The starting design was a 118-residue nanobody (VHH) directed against HypA, a hydrogenase maturation nickel metallochaperone from Erythrobacteraceae.

Target sequence: MHETGIVRGLVRHLDALAQDAGAIAIDRVHVSLGALSQFSPAHFREHFEEEIEGTIAQGAQLEIEEASDPADPDALHVVIRSVDLDIPDDAS

Starting binder sequence: QVQLVETGGGLVQAGGSLRLSCATSGFSLKDYLGGWYRQAPGKERELVASINVVGNAYYADSVKGRFTISRDNAKNTISLEMNSLKPDDTAVYYCNIRRAGNRSDSNWGQGTQVTVSS

All structures and outcomes were computed from models of the interface, and none was measured. Residues are numbered sequentially along each chain, without an antibody numbering scheme.

The binder engaged strands and loops of the target with all three complementarity-determining regions (CDRs). In CDR1, Asp31 hydrogen-bonded to target Gln58, and Leu33 lay against target Ile24 and Ala25. In CDR2, Asn52 hydrogen-bonded to the backbone of target Ile24, while Val54 and Tyr58 rested on target Thr55 and Pro88, respectively. In CDR3, Arg98 formed a salt bridge with target Asp86, and Arg103 with target Asp27. Between these arginines, Ala100 touched target Gly59, and Gly101 made backbone hydrogen bonds to target Asp27 and Gln61.

Each variant was built from, and compared with, the best binder so far, called the reference.

## Variant 1: p.Tyr58Leu

Binder Tyr58 rested its ring on target Pro88. Computed scoring placed p.Tyr58Leu about level with the reference, which was retained. Leucine touched target Ile24 as well as Pro88, and binder Val53 gained contact with target Ile56. The aromatic ring appeared dispensable, although the added contacts brought no clear advantage.

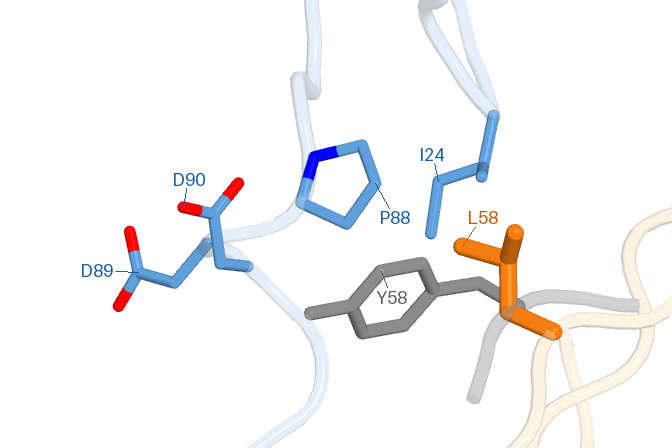
The p.Tyr58Leu replacement, with the old side chain in gray, the new one in orange, and target Ile24, Pro88, Asp89 and Asp90 in blue. These views use one predicted model apiece and draw its polar contacts as dashes; the discussion ignores those that don't recur across predictions.

## Variant 2: p.Tyr58Ile

The same binder tyrosine, lying against target Pro88, was replaced by isoleucine. Versus the reference, p.Tyr58Ile was predicted to bind about equally well, and it was not adopted. Its pose was too uncertain to assign contacts, but the result again suggested that an aliphatic side chain could stand in for the ring.

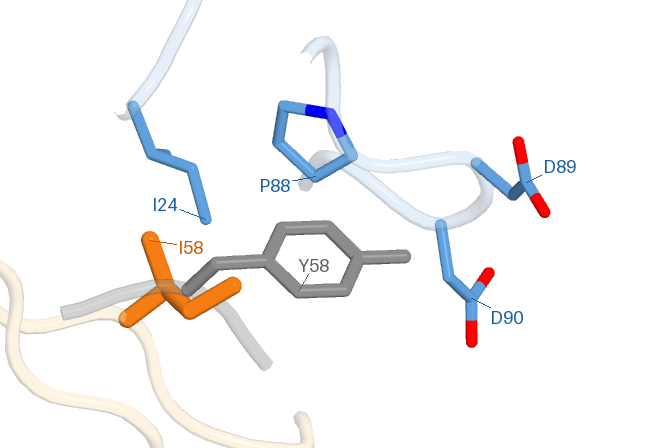
The p.Tyr58Ile replacement with target Ile24, Pro88, Asp89 and Asp90.

## Variant 3: p.Asp31Tyr

Binder Asp31, in CDR1, hydrogen-bonded to target Gln58. Modelling indicated that p.Asp31Tyr might render the binder more potent, and this variant became the reference. Tyrosine lay against target Gln58 and hydrogen-bonded to target Glu53, which also gained a salt bridge with binder Lys30. The longer, neutral side chain probably helped both by reaching Glu53 and by removing a like charge from its surroundings.

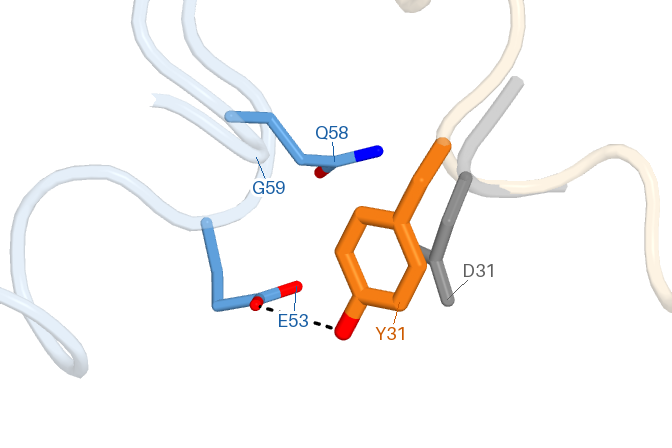
The p.Asp31Tyr replacement with target Glu53, Gln58 and Gly59.

## Variant 4: p.Lys30Thr/p.Gly101Asp

Binder Lys30 paired with target Glu53 and met target Gln58 through packing and a backbone hydrogen bond. Binder Gly101 made a backbone hydrogen bond to target Asp27. Scoring of the model placed the double replacement far below the reference. No reliable pose emerged. Losing the lysine's charge and adding an acid near Asp27 were both plausible causes, which this variant could not separate.

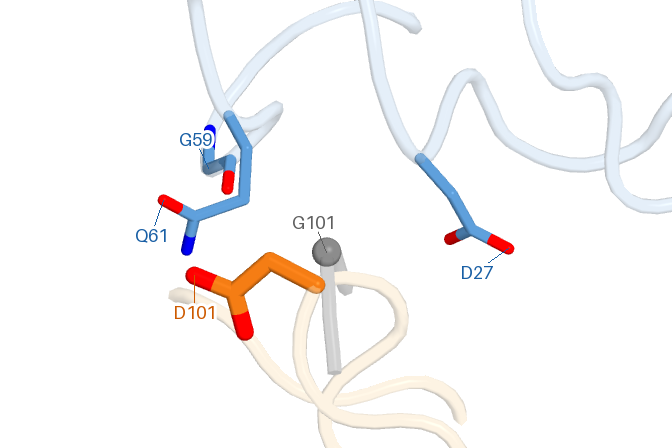
The p.Gly101Asp replacement, overlaid on the reference pose, with target Asp27, Gly59 and Gln61.

## Variant 5: p.Val53Arg

Binder Val53, in CDR2, only grazed target Thr55, Ile56 and Gln58. Versus the reference, p.Val53Arg was predicted to bind far worse. The variant could not be placed with confidence. A long, charged side chain may have found too little room against this target loop, however light the valine's contacts had been.

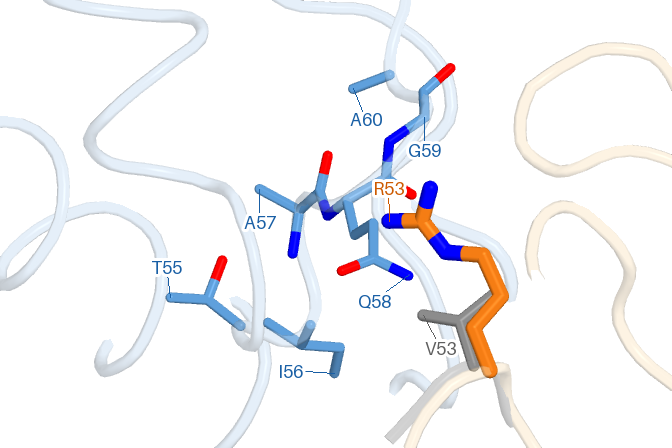
The p.Val53Arg replacement, overlaid on the reference pose, with target residues Thr55 to Ala60.

## Variant 6: p.Tyr31His/p.Arg103Tyr

Binder Tyr31 engaged target Glu53 and Gln58. Binder Arg103 formed salt bridges with target Asp27 and Asp86 and hydrogen-bonded to the backbone of target Leu85. Together, the replacements were expected to render the binder far less potent than the reference. The new contacts were unresolved. Tyrosine cannot reproduce arginine's salt bridges, and histidine has a shorter reach than tyrosine, so either change could have contributed.

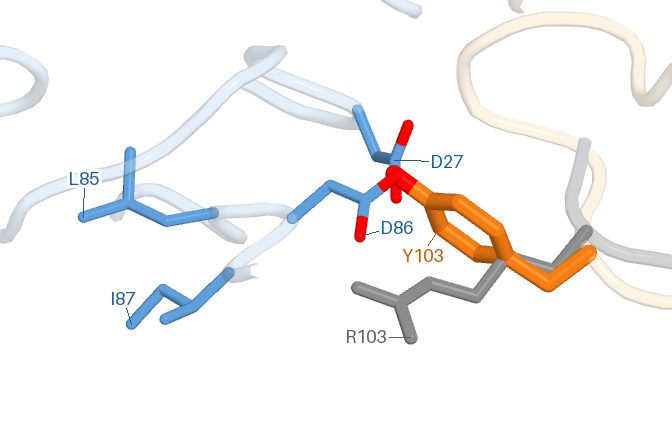
The p.Arg103Tyr replacement, overlaid on the reference pose, with target Asp27, Leu85, Asp86 and Ile87.

## Variant 7: p.Leu33Gly/p.Ala100Gly

Binder Leu33 covered target Ile24 and Ala25, and binder Ala100 sat against target Gly59. Computed scoring put the double glycine variant far below the reference. It yielded no dependable pose. Removing both side chains probably sacrificed nonpolar packing and may have loosened CDR1 and CDR3, although the share of each replacement was unknown.

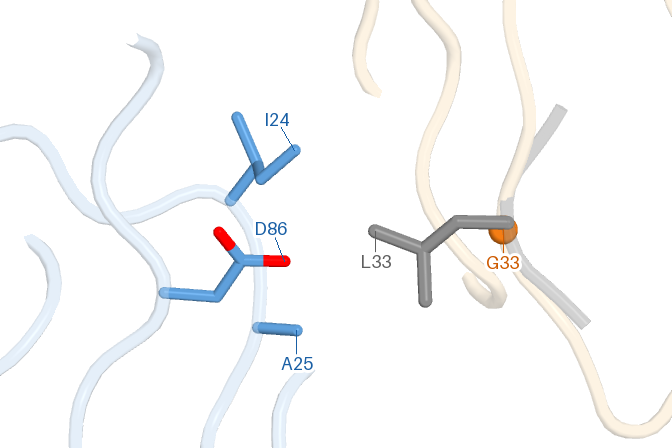
The p.Leu33Gly replacement, overlaid on the reference pose, with target Ile24, Ala25 and Asp86.

## Variant 8: p.Leu33Gly/p.Arg98Tyr

Binder Leu33, on target Ile24 and Ala25, was replaced together with binder Arg98, which formed salt bridges with target Asp27 and Asp86. Versus the reference, predicted binding was far worse. The binder's position was uncertain. The pair removed both a hydrophobic side chain and a positive charge facing two acids, and either loss could have mattered.

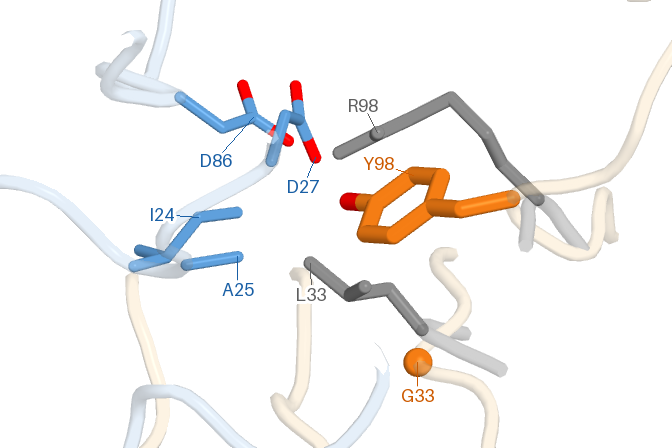
The p.Leu33Gly/p.Arg98Tyr replacements, overlaid on the reference pose, with target Ile24, Ala25, Asp27 and Asp86.

## Variant 9: p.Gly101Leu

Binder Gly101, in CDR3, made a backbone hydrogen bond to target Asp27. The prediction suggested that p.Gly101Leu might leave the binder far less potent than the reference. No trustworthy contacts could be assigned. Glycine allows close approach and backbone angles that other residues disfavor, so leucine may have crowded the target or reshaped the loop.

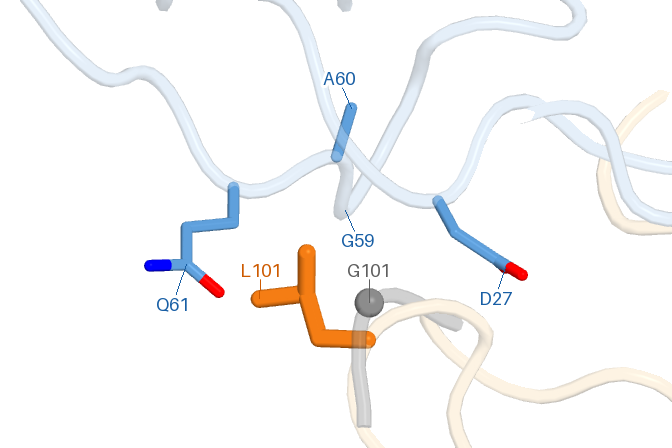
The p.Gly101Leu replacement with target Asp27, Gly59, Ala60 and Gln61.

## Variant 10: p.Val54Leu/p.Tyr58Gly

In CDR2, binder Val54 lay against target Gly54 and Thr55, and binder Tyr58 against target Pro88. Scoring of the model placed the pair below the reference. The pose was not reliably defined. Glycine presumably gave up the packing on Pro88, but a poorer fit of the larger leucine could also have been responsible.

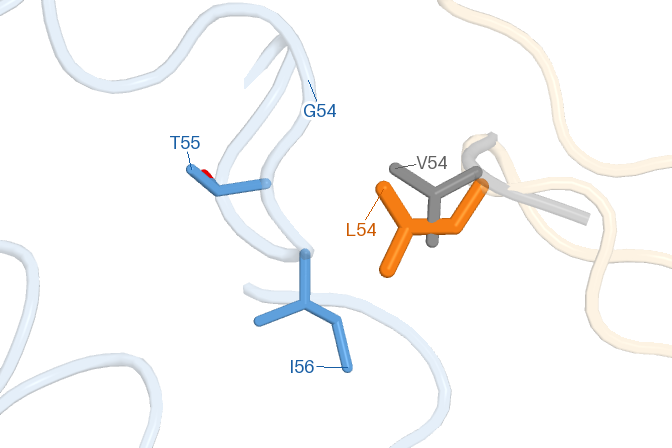
The p.Val54Leu replacement with target Gly54, Thr55 and Ile56.

## Variant 11: p.Leu33Ile/p.Tyr58Met

Binder Leu33 contacted target Ile24 and Ala25, while binder Tyr58 contacted target Pro88. Versus the reference, the double replacement was predicted to bind better, and both changes were carried forward. Isoleucine kept the leucine's partners, and methionine reached target Ala23 and Ile24 in addition to Pro88. The flexible methionine may have followed this nonpolar surface more closely, or isoleucine's branching may have improved the fit, but neither was tested alone.

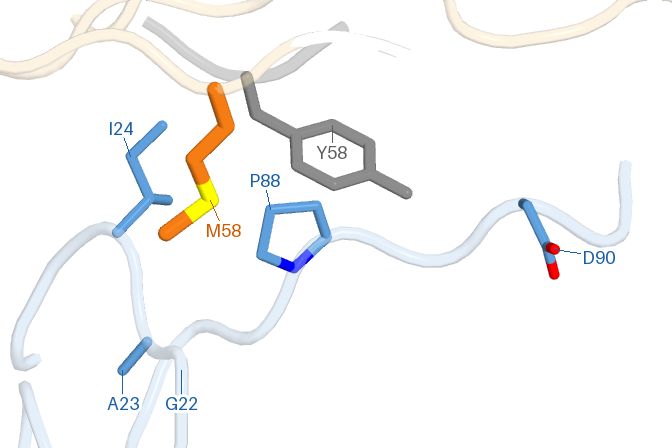
The p.Tyr58Met replacement with target Gly22, Ala23, Ile24, Pro88 and Asp90.

## Variant 12: p.Gly101Asp

Binder Gly101 still made its backbone hydrogen bond to target Asp27. On its own, p.Gly101Asp was expected to render the binder far less potent than the reference. Modelling gave no convincing pose. Repulsion from Asp27 may have contributed, but because neutral leucine had also fared badly, a need for glycine's size or flexibility was the simpler inference.

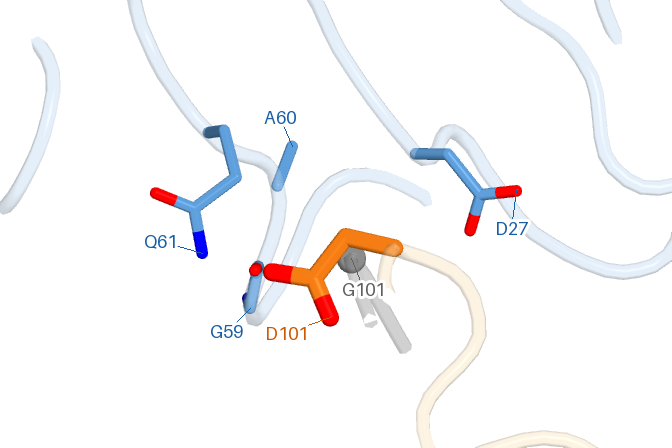
The p.Gly101Asp replacement, overlaid on the reference pose, with target Asp27, Gly59, Ala60 and Gln61.

## Variant 13: p.Ala100Asp

Binder Ala100 made only glancing contact with target Ala25, Asp27, Gln58 and Gly59. Computed scoring placed p.Ala100Asp far below the reference. The resulting arrangement was uncertain. A carboxylate here would probably have been partly shielded from water and close to target Asp27, both unfavorable for a negative charge.

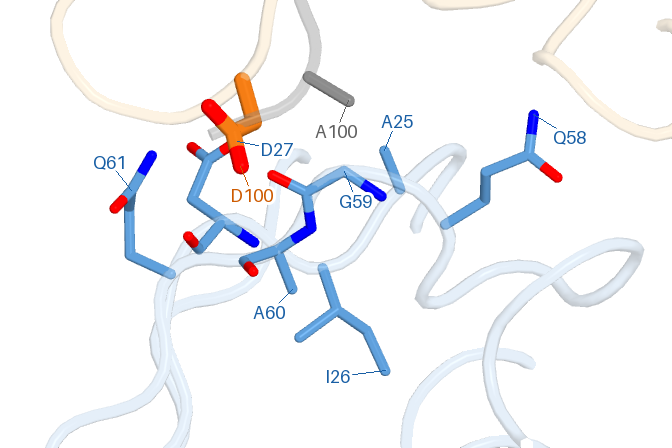
The p.Ala100Asp replacement, overlaid on the reference pose, with target Ala25 to Asp27 and Gln58 to Gln61.

## Variant 14: p.Ser50Ile

Binder Ser50, in CDR2, scarcely reached target Ile24 and Pro88. Versus the reference, p.Ser50Ile was predicted to bind far better, and it became the new reference. Isoleucine packed against target Ile24, which binder Ile33 and Met58 also contacted. Exchanging a small polar side chain for a larger hydrophobic one probably filled a gap and buried Ile24 more completely.

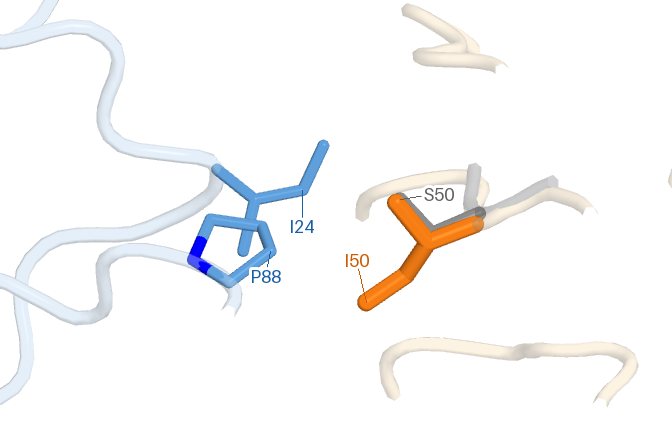
The p.Ser50Ile replacement with target Ile24 and Pro88.

## Variant 15: p.Tyr31Asp

Binder Tyr31 hydrogen-bonded to target Glu53 and lay across target Gln58 and Gly59. Modelling indicated that restoring aspartate might make the binder less potent than the reference. Aspartate recovered its hydrogen bond to target Gln58, and binder Asp61 gained one to target Ser92. However, binder Lys30 lost its salt bridge with target Glu53, binder Ile33 its contact with target Ala25, and binder Gly101 its bond to target Asp27. This supported the inference that an acid was poorly suited near Glu53.

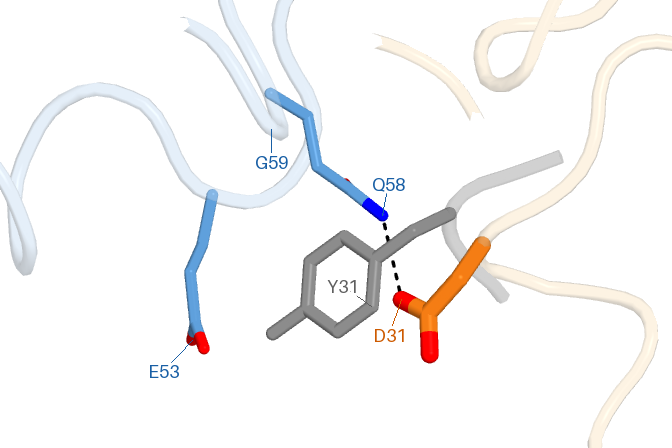
The p.Tyr31Asp replacement with target Glu53, Gln58 and Gly59.

## Variant 16: p.Asn52Pro

Binder Asn52 both touched target Ile24 and hydrogen-bonded to its backbone. Scoring of the model put p.Asn52Pro far below the reference. Proline kept the packing without the hydrogen bond, and binder Ile33 lost contact with target Ala25. The missing bond was a likely cause, although proline may also have strained CDR2.

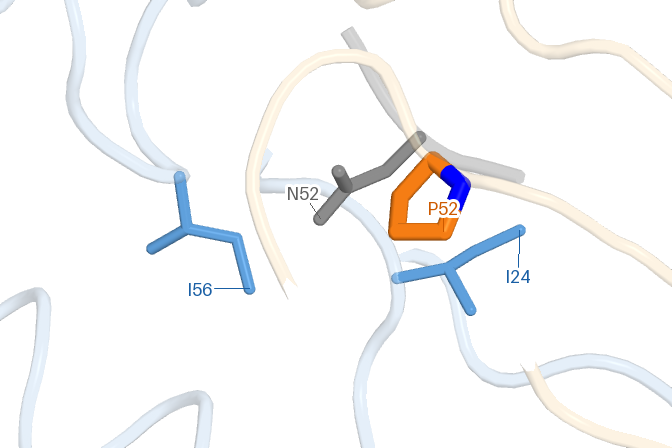
The p.Asn52Pro replacement with target Ile24 and Ile56.

## Variant 17: p.Asn52Ile

Binder Asn52, bonded to the backbone of target Ile24, was next replaced by isoleucine. Versus the reference, predicted binding was far worse. Again the packing survived without the hydrogen bond. Binder Tyr31 also lost its contacts with target Glu53 and Gly59, and binder Ile33 lost target Ala25. The similar results with proline and isoleucine suggested that the asparagine's bond helped align the wider interface.

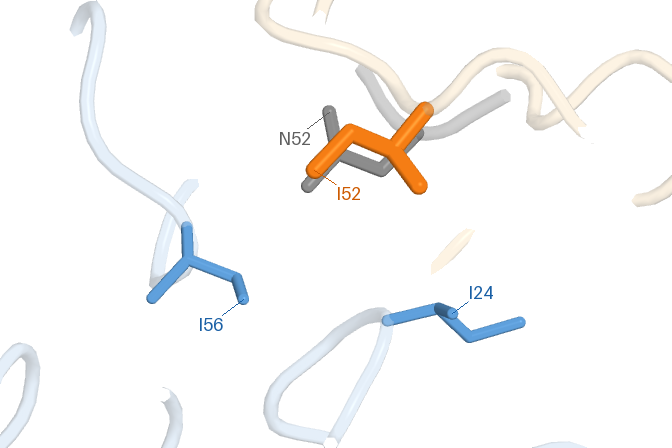
The p.Asn52Ile replacement with target Ile24 and Ile56.

## Variant 18: p.Gly34Ala/p.Arg99Glu

Binder Gly34, in CDR1, had no consistent target contact, and binder Arg99, in CDR3, only brushed target Asp27 and Gly59. The pair was expected to render the binder far less potent than the reference. Neither new residue contacted the target consistently, yet binder Lys30 and Tyr31 lost their bonds to target Glu53, and Tyr31 its packing on target Gln58. Contacts at the replaced sites did not explain the result. Alanine may have shifted CDR1, or glutamate may have been repelled by target Asp27.

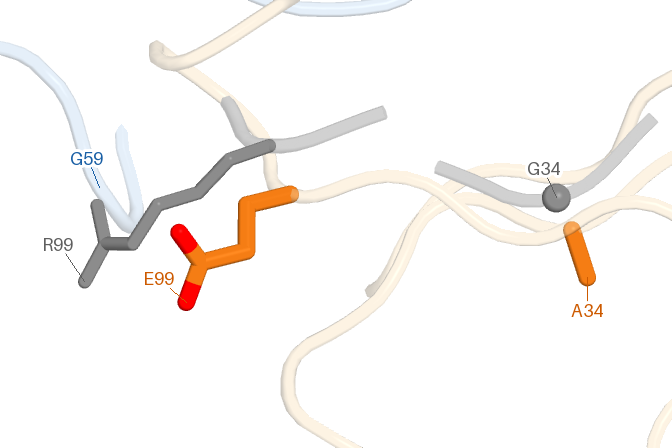
The p.Gly34Ala/p.Arg99Glu replacements with target Gly59.

## The resulting design

The best design was variant 14, which carried p.Asp31Tyr/p.Leu33Ile/p.Ser50Ile/p.Tyr58Met. It was predicted to bind far better than the starting design, and its interface was modelled with confidence.

Final binder sequence: QVQLVETGGGLVQAGGSLRLSCATSGFSLKYYIGGWYRQAPGKERELVAIINVVGNAMYADSVKGRFTISRDNAKNTISLEMNSLKPDDTAVYYCNIRRAGNRSDSNWGQGTQVTVSS

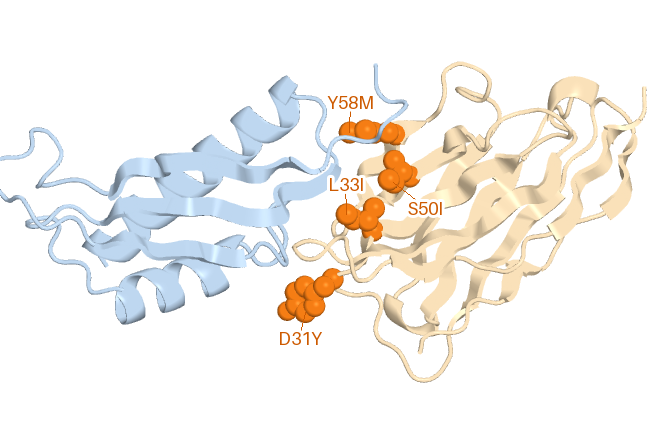
The whole final complex, with the target in pale blue, the binder in pale orange, and side chains that differ from the start as orange spheres.

The predictions favored hydrophobic side chains around target Ile24, Ala25 and Pro88, supplied by binder Ile33, Ile50 and Met58. Isoleucine at binder position 50 gave the clearest gain, whereas position 58 tolerated several sizeable, largely nonpolar residues. Within this cluster, they favored keeping the polar binder Asn52 to hydrogen-bond with the target backbone.

At the target loop from Glu53 to Gly59, the models preferred tyrosine to aspartate at binder position 31, alongside the positive Lys30 and the compact Val53 and Val54. Opposite target Asp27 and Asp86, they favored glycine at binder position 101 and retained the salt bridges of binder Arg98 and Arg103, although these arginines, like Lys30 and Val54, were replaced only in combination with other changes.

The predictions argued against acids at binder positions 31, 100 and 101, arginine at 53, leucine at 101, and nonpolar replacements of Asn52. Variants that included glycine at binder position 33 or 58 also fared worse. Overall, they favored adding nonpolar bulk where a gap seemed to remain, while preserving the backbone hydrogen bonds and the positive charges facing the target's acids.